Mutations in an antibody Fv against ribosomal protein uL29

The target was the bacterial large ribosomal subunit protein uL29: MAKKKDIRDMSNDQLTDQLSVLRKDLFNYEIEKLSGQLADTSQISKAKKNIARVKTLINKFNKDGEATNA

The starting Fv, its heavy (HC) and light (LC) chains each numbered sequentially, was: VH: QVQLVQSGAEVKKPGASVKVSCKASGYTFTDYVMHWVRQAPGQGLEWMGYIYAKYGVIKYNEKFRGKATMTSDTSASTAYMELSSLRSDDTAVYYCARSDPAGTGFDYWGQGTTVTVSS VL: DIVMTQSPSTLSASVGDRVTITCKASQDIMATLAWYQQKPGKAPKLLISDVIILMSGVPSRFSGSGSGTEFTLTISSLQPDDFATYFCQQLTVLSSTFGQGTKLEIK

Computed backbone of the complex, before any changes:
Amino acid sequence: MAKKKDIRDMSNDQLTDQLSVLRKDLFNYEIEKLSGQLADTSQISKAKKNIARVKTLINKFNKDGEATNA
Amino acid sequence: QVQLVQSGAEVKKPGASVKVSCKASGYTFTDYVMHWVRQAPGQGLEWMGYIYAKYGVIKYNEKFRGKATMTSDTSASTAYMELSSLRSDDTAVYYCARSDPAGTGFDYWGQGTTVTVSS
Amino acid sequence: DIVMTQSPSTLSASVGDRVTITCKASQDIMATLAWYQQKPGKAPKLLISDVIILMSGVPSRFSGSGSGTEFTLTISSLQPDDFATYFCQQLTVLSSTFGQGTKLEIK
């Protein structure tokens, strides 16, 4: 059971940390695929989707912060 | 302190080979990806490939396949790049640079090694 | 192969100006984009990782944005130290490509 709801509750700092984790996972999954060691290739597309969601939330957080500073 | 120290400048004749070294310190060599980048005089940056020693994976930019050979000595925390059959248009500064799989981009670079190929 | 195209190639600006450099990818790069500053005789310096992540020690006047295939580097108030050449870069497990560079010159 994916915890995608949890990333919506994260702060900008927590989202940035999560982005680093997801980037490392994706890179290592793709390395494993190149060397024939990746058992579950769906992990690549899952990681890509999660990265996109986290970046969207970071961008929304930054835009909301800009709007409220006025 | 993360540091990448490259071997000294080289002057070569066409047809020769050169081997550039990049000694890493201040971090676990196998946890990071080591890249090679060249920059011809007055030109931009050109990615040549990488070695990821943890997995034994080497990836070349196809432009440099057969020209460049990348190796590493994990026990010495050192990456190597050999350029073969040198031509005058191989004259450039060659950088090693590392990337963290957790991020995007090369956070530490070597000082560069100038290779001059002159007839 | 993924082609990274920067614009403009040369940009003239004055201290205090807001400048924007654009980088366009030939296909979606999943936001695996970095920005570098390079001064003559020096190795490039990583400014921004992952489109938007400002590296430690980089002044806050630098910022990145973009998605899909189009990305920008913005310097909100240009300082004398910022006159340099700037490169974008994409990096995947399969390849890396730099843009051709943007030389930022004093006007």

All structures and effects on binding were computed, not measured, and reflect how a structure prediction model judged the interface.

The first step, LC V51A, shortened a CDR-L2 valine that only grazed target K55. It was predicted to be tolerated. The alanine made no steady contact, suggesting there had been little to lose, and the starting design remained the template.

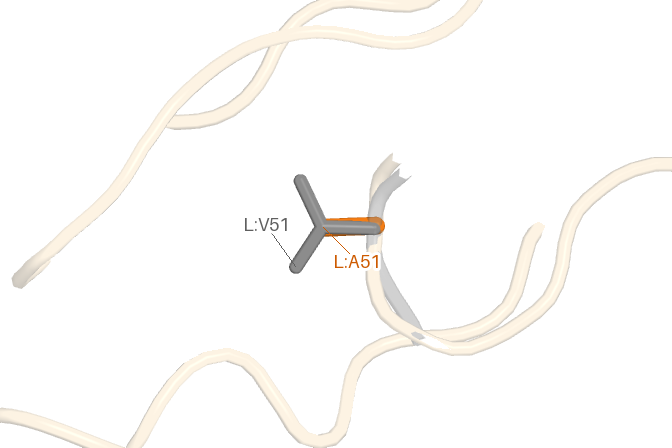
LC V51A, with the old binder laid onto the new pose, the old side chain gray and the new orange; target residues, blue elsewhere, are too distant to appear. Each close-up shows one of several predicted models, with close polar atoms joined by dashes; the text goes by what most predictions agree on, which may be fewer bonds.

HC V57W/LC T92L changed a CDR-H2 valine resting on target I31 and a CDR-L3 threonine brushing target F27. The pair was predicted to be damaging and was dropped. No reliable pose emerged; crowding by either larger side chain was a possible cause.

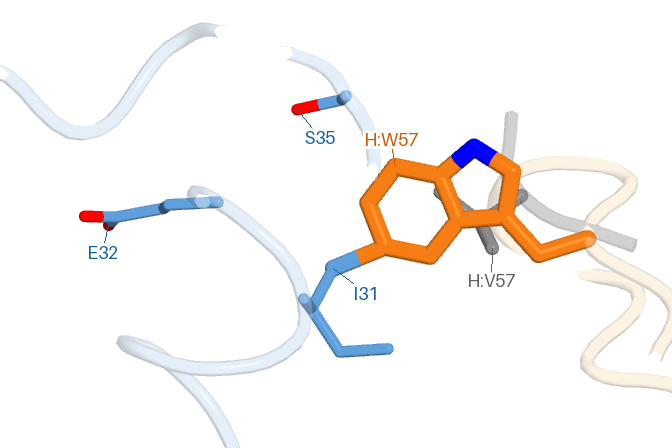
HC V57W with target I31, E32 and S35.

Next came HC Y52F/A102W. The tyrosine had lain against target F27 and I31 and hydrogen-bonded to N28, while the CDR-H3 alanine touched target S20 and K24. This too was predicted to be damaging. The Fv could not be placed confidently, perhaps because tryptophan was too large so near the helix, although neither mutation was tested alone.

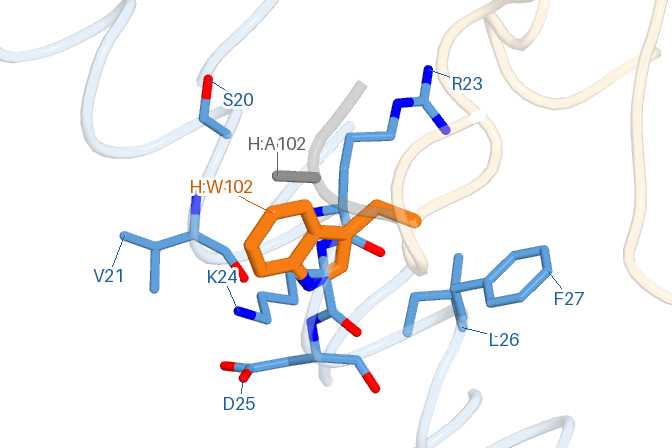
HC A102W laid onto the earlier design's pose, near target S20, R23, K24 and F27.

HC Y55R replaced a CDR-H2 tyrosine leaning on target I31. The prediction was that it would be tolerated, and the template stood. Arginine still met I31, probably through its aliphatic stem, though HC Y52 lost its hydrogen bond to target N28.

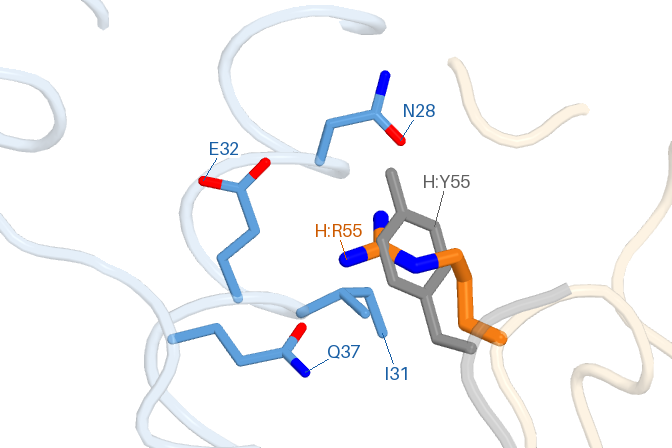
HC Y55R with target N28, I31, E32 and Q37.

HC A102Y/LC D50Y altered the alanine beside target S20 and K24, and a CDR-L2 aspartate that touched target L19 and formed salt bridges with R23 and K55. The combination was predicted to be damaging, and its pose was uncertain. Added bulk, lost charge pairing or both could have been responsible.

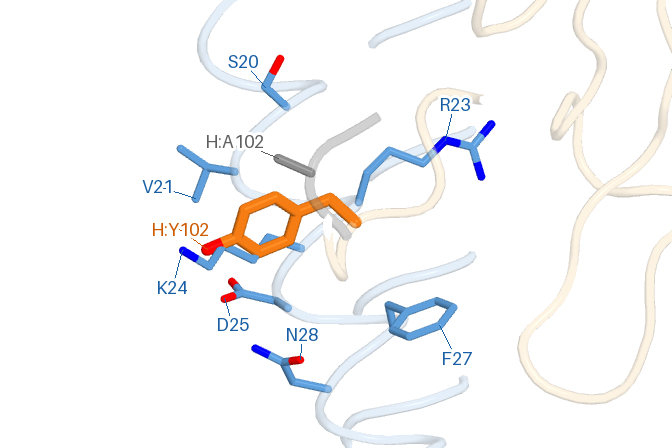
HC A102Y laid onto the earlier design's pose, near target S20, K24, F27 and N28.

LC D50L/V93Q replaced the same aspartate along with a CDR-L3 valine nestled among target F27, E30, I31 and L34. Again the predicted effect was damaging, with no dependable pose. Removing an acid from a basic patch and adding an amide to a largely hydrophobic one were both plausible costs.

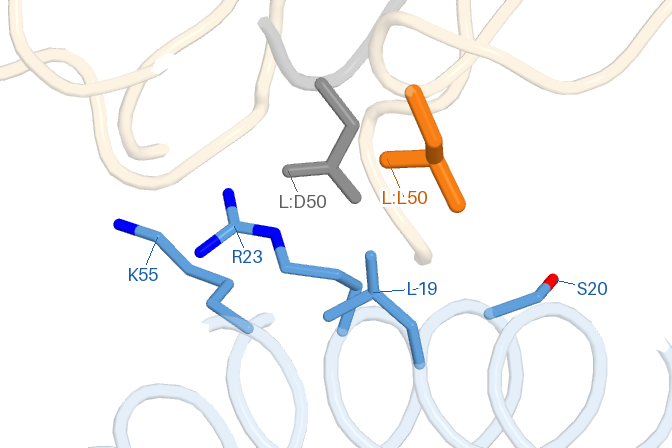
LC D50L with target L19, S20, R23 and K55.

HC V33Y enlarged a CDR-H1 valine that sat against target F27. It was predicted to be damaging, so the starting design was still the template. The complex was not modelled confidently, but there may have been no room for a second ring beside F27.

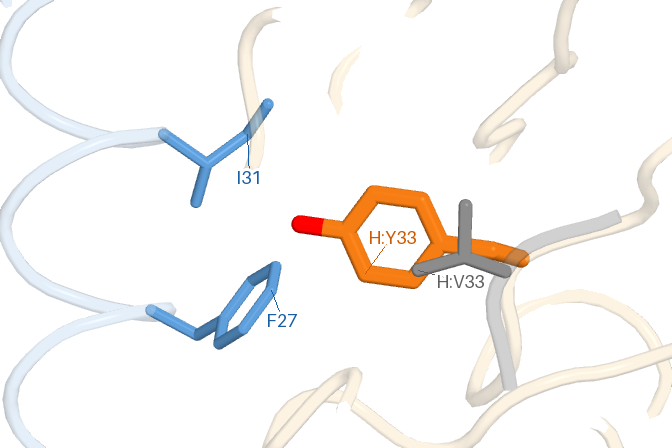
HC V33Y with target F27 and I31.

LC A31G removed the methyl from a CDR-L1 alanine that touched target K55 and made a backbone hydrogen bond to R23. This was predicted to be advantageous and entered the template. Glycine only skimmed those two residues, so the contacts did not explain the gain; greater backbone freedom may have helped.

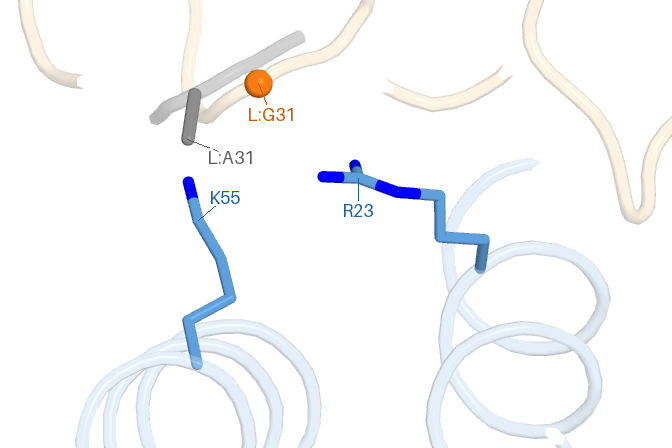
LC A31G with target R23 and K55.

Next door, LC M30W exchanged a methionine that lay along target K48, with backbone hydrogen bonds to R23 and K55. The mutation was predicted to be tolerated and was not kept. Tryptophan preserved the K48 contact and the R23 bond but not the K55 bond, and its extra bulk apparently added nothing.

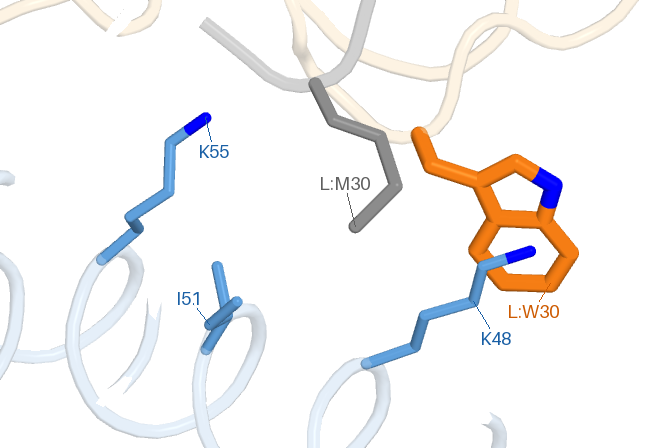
LC M30W with target K48, I51 and K55.

HC Y52V removed the tyrosine that contacted target F27, N28 and I31. It was predicted to be tolerated, leaving the template unchanged. Valine reached only F27, while HC Y50 and LC V93 lost target I31, and HC Y55 lost its packing against target E32. Neither the ring nor its hydrogen bond seemed essential.

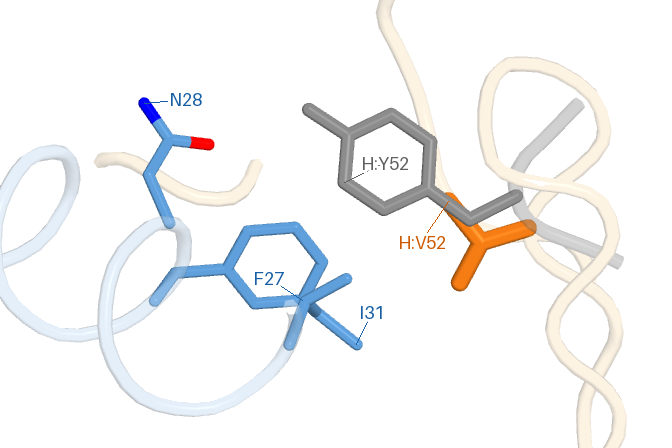
HC Y52V with target F27, N28 and I31.

HC V33S/V57P changed the valines covering target F27 and I31, respectively. Together they were predicted to be damaging and gave no trustworthy pose. Serine may have weakened hydrophobic packing, or proline may have distorted CDR-H2.

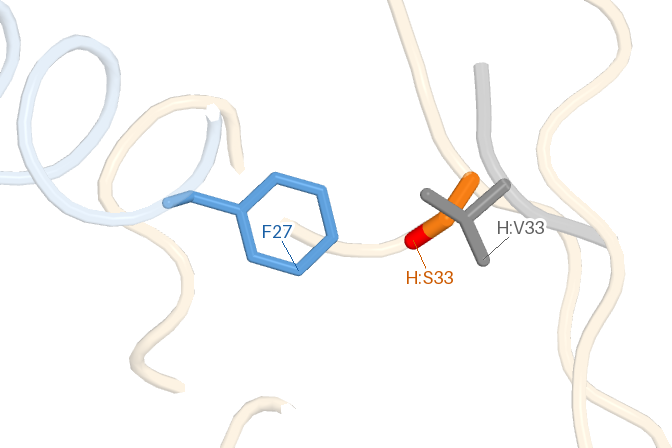
HC V33S with target F27.

HC T104D put an acid in place of a CDR-H3 threonine resting against target R23. It was predicted to be damaging and was discarded. Without a reliable pose the cause was unclear, but partly burying a carboxylate may have cost more than the nearby arginine could repay.

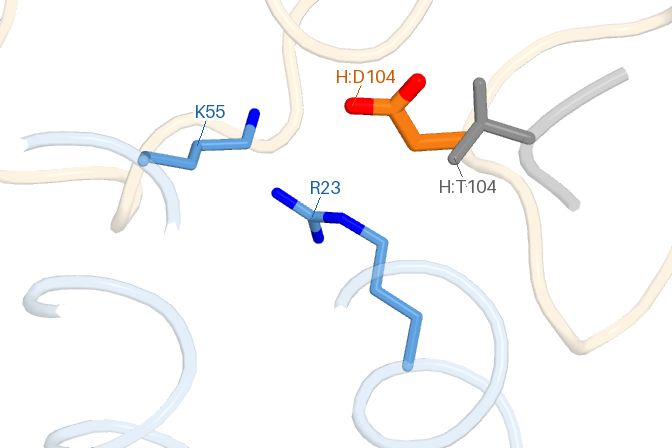
HC T104D with target R23 and K55.

The following step was HC Y55R/LC M30E. In this template the tyrosine touched target N28, I31 and E32, hydrogen-bonding to the last, and the methionine still lay along target K48. The pair was predicted to be strongly advantageous, and both were carried forward. Glutamate formed a salt bridge with K48, while arginine kept only I31. LC D50 and I52 gained packing against target K55, and LC I53 against target I58, whereas HC Y50 left target I31 and HC Y52 lost its bond to target N28. Since HC Y55R alone had been neutral on an earlier template, the salt bridge was a likely contributor, but LC M30E was never isolated.

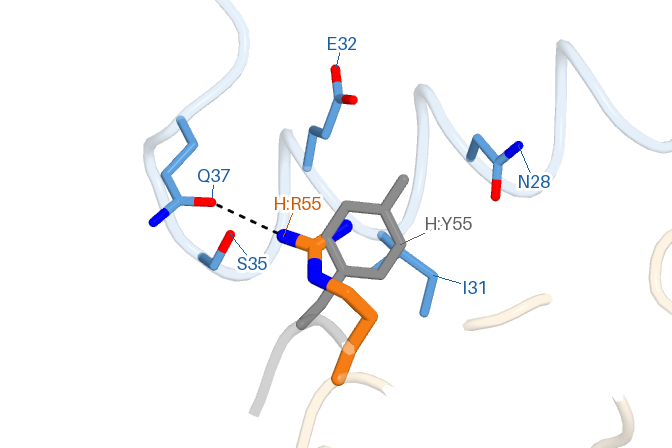
HC Y55R with target N28, I31, E32, S35 and Q37.

HC T104I returned to the CDR-H3 threonine, by now only lightly touching target R23. Isoleucine was predicted to be advantageous and joined the template. It packed against R23, probably offering a better nonpolar surface for the arginine's methylenes.

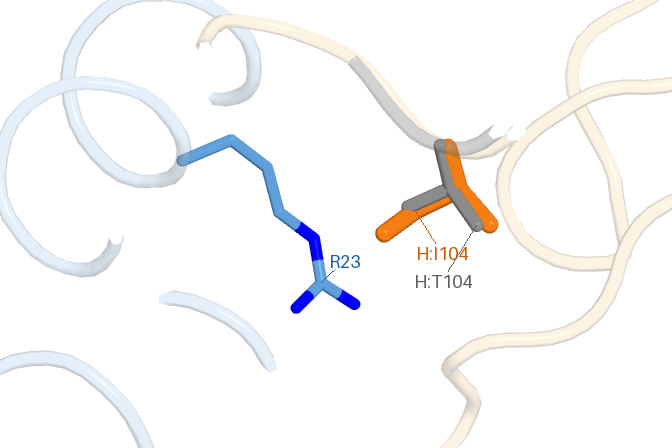
HC T104I with target R23.

HC I104L then swapped that isoleucine on target R23 for its isomer. The change was predicted to be damaging, and isoleucine stayed. Leucine also packed against R23, so the contacts gave no explanation; beta branching may simply have fitted the loop better.

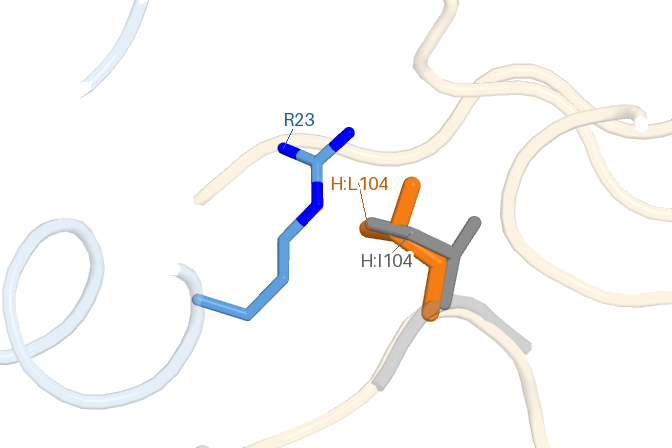
HC I104L with target R23.

The best design carried HC Y55R/T104I and LC M30E/A31G, and its confidently modelled interface was predicted to be far better than the starting one: VH: QVQLVQSGAEVKKPGASVKVSCKASGYTFTDYVMHWVRQAPGQGLEWMGYIYAKRGVIKYNEKFRGKATMTSDTSASTAYMELSSLRSDDTAVYYCARSDPAGIGFDYWGQGTTVTVSS VL: DIVMTQSPSTLSASVGDRVTITCKASQDIEGTLAWYQQKPGKAPKLLISDVIILMSGVPSRFSGSGSGTEFTLTISSLQPDDFATYFCQQLTVLSSTFGQGTKLEIK

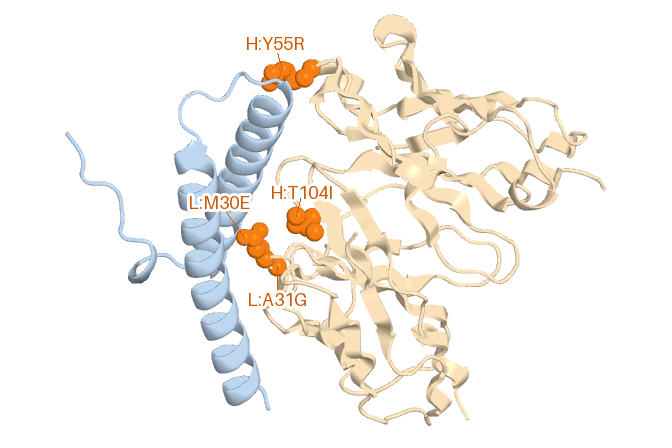
The final complex, with the target pale blue, the binder pale orange and side chains that differ from the start as orange spheres.

Overall, the predictions favored acids placed precisely against the target's basic residues: LC D50 between target R23 and K55, and LC E30, introduced together with HC R55, against target K48. Around these they preferred glycine at LC 31 and isoleucine at HC 104, with LC I52 and I53 covering target I58. The target's hydrophobic stripe of F27, I31 and L34 was met largely by compact nonpolar side chains, namely HC V33, V57 and P101 and LC V93 and L94. HC 52 and 55 were more permissive, accepting valine and arginine, respectively.

The predictions disfavored tyrosine at HC 33 and aspartate or leucine at HC 104. On the weaker evidence of paired mutations, they also argued against large aromatics at HC 102, losing the acid at LC 50, and replacing the valines on the hydrophobic stripe with polar, bulky or backbone-constraining residues.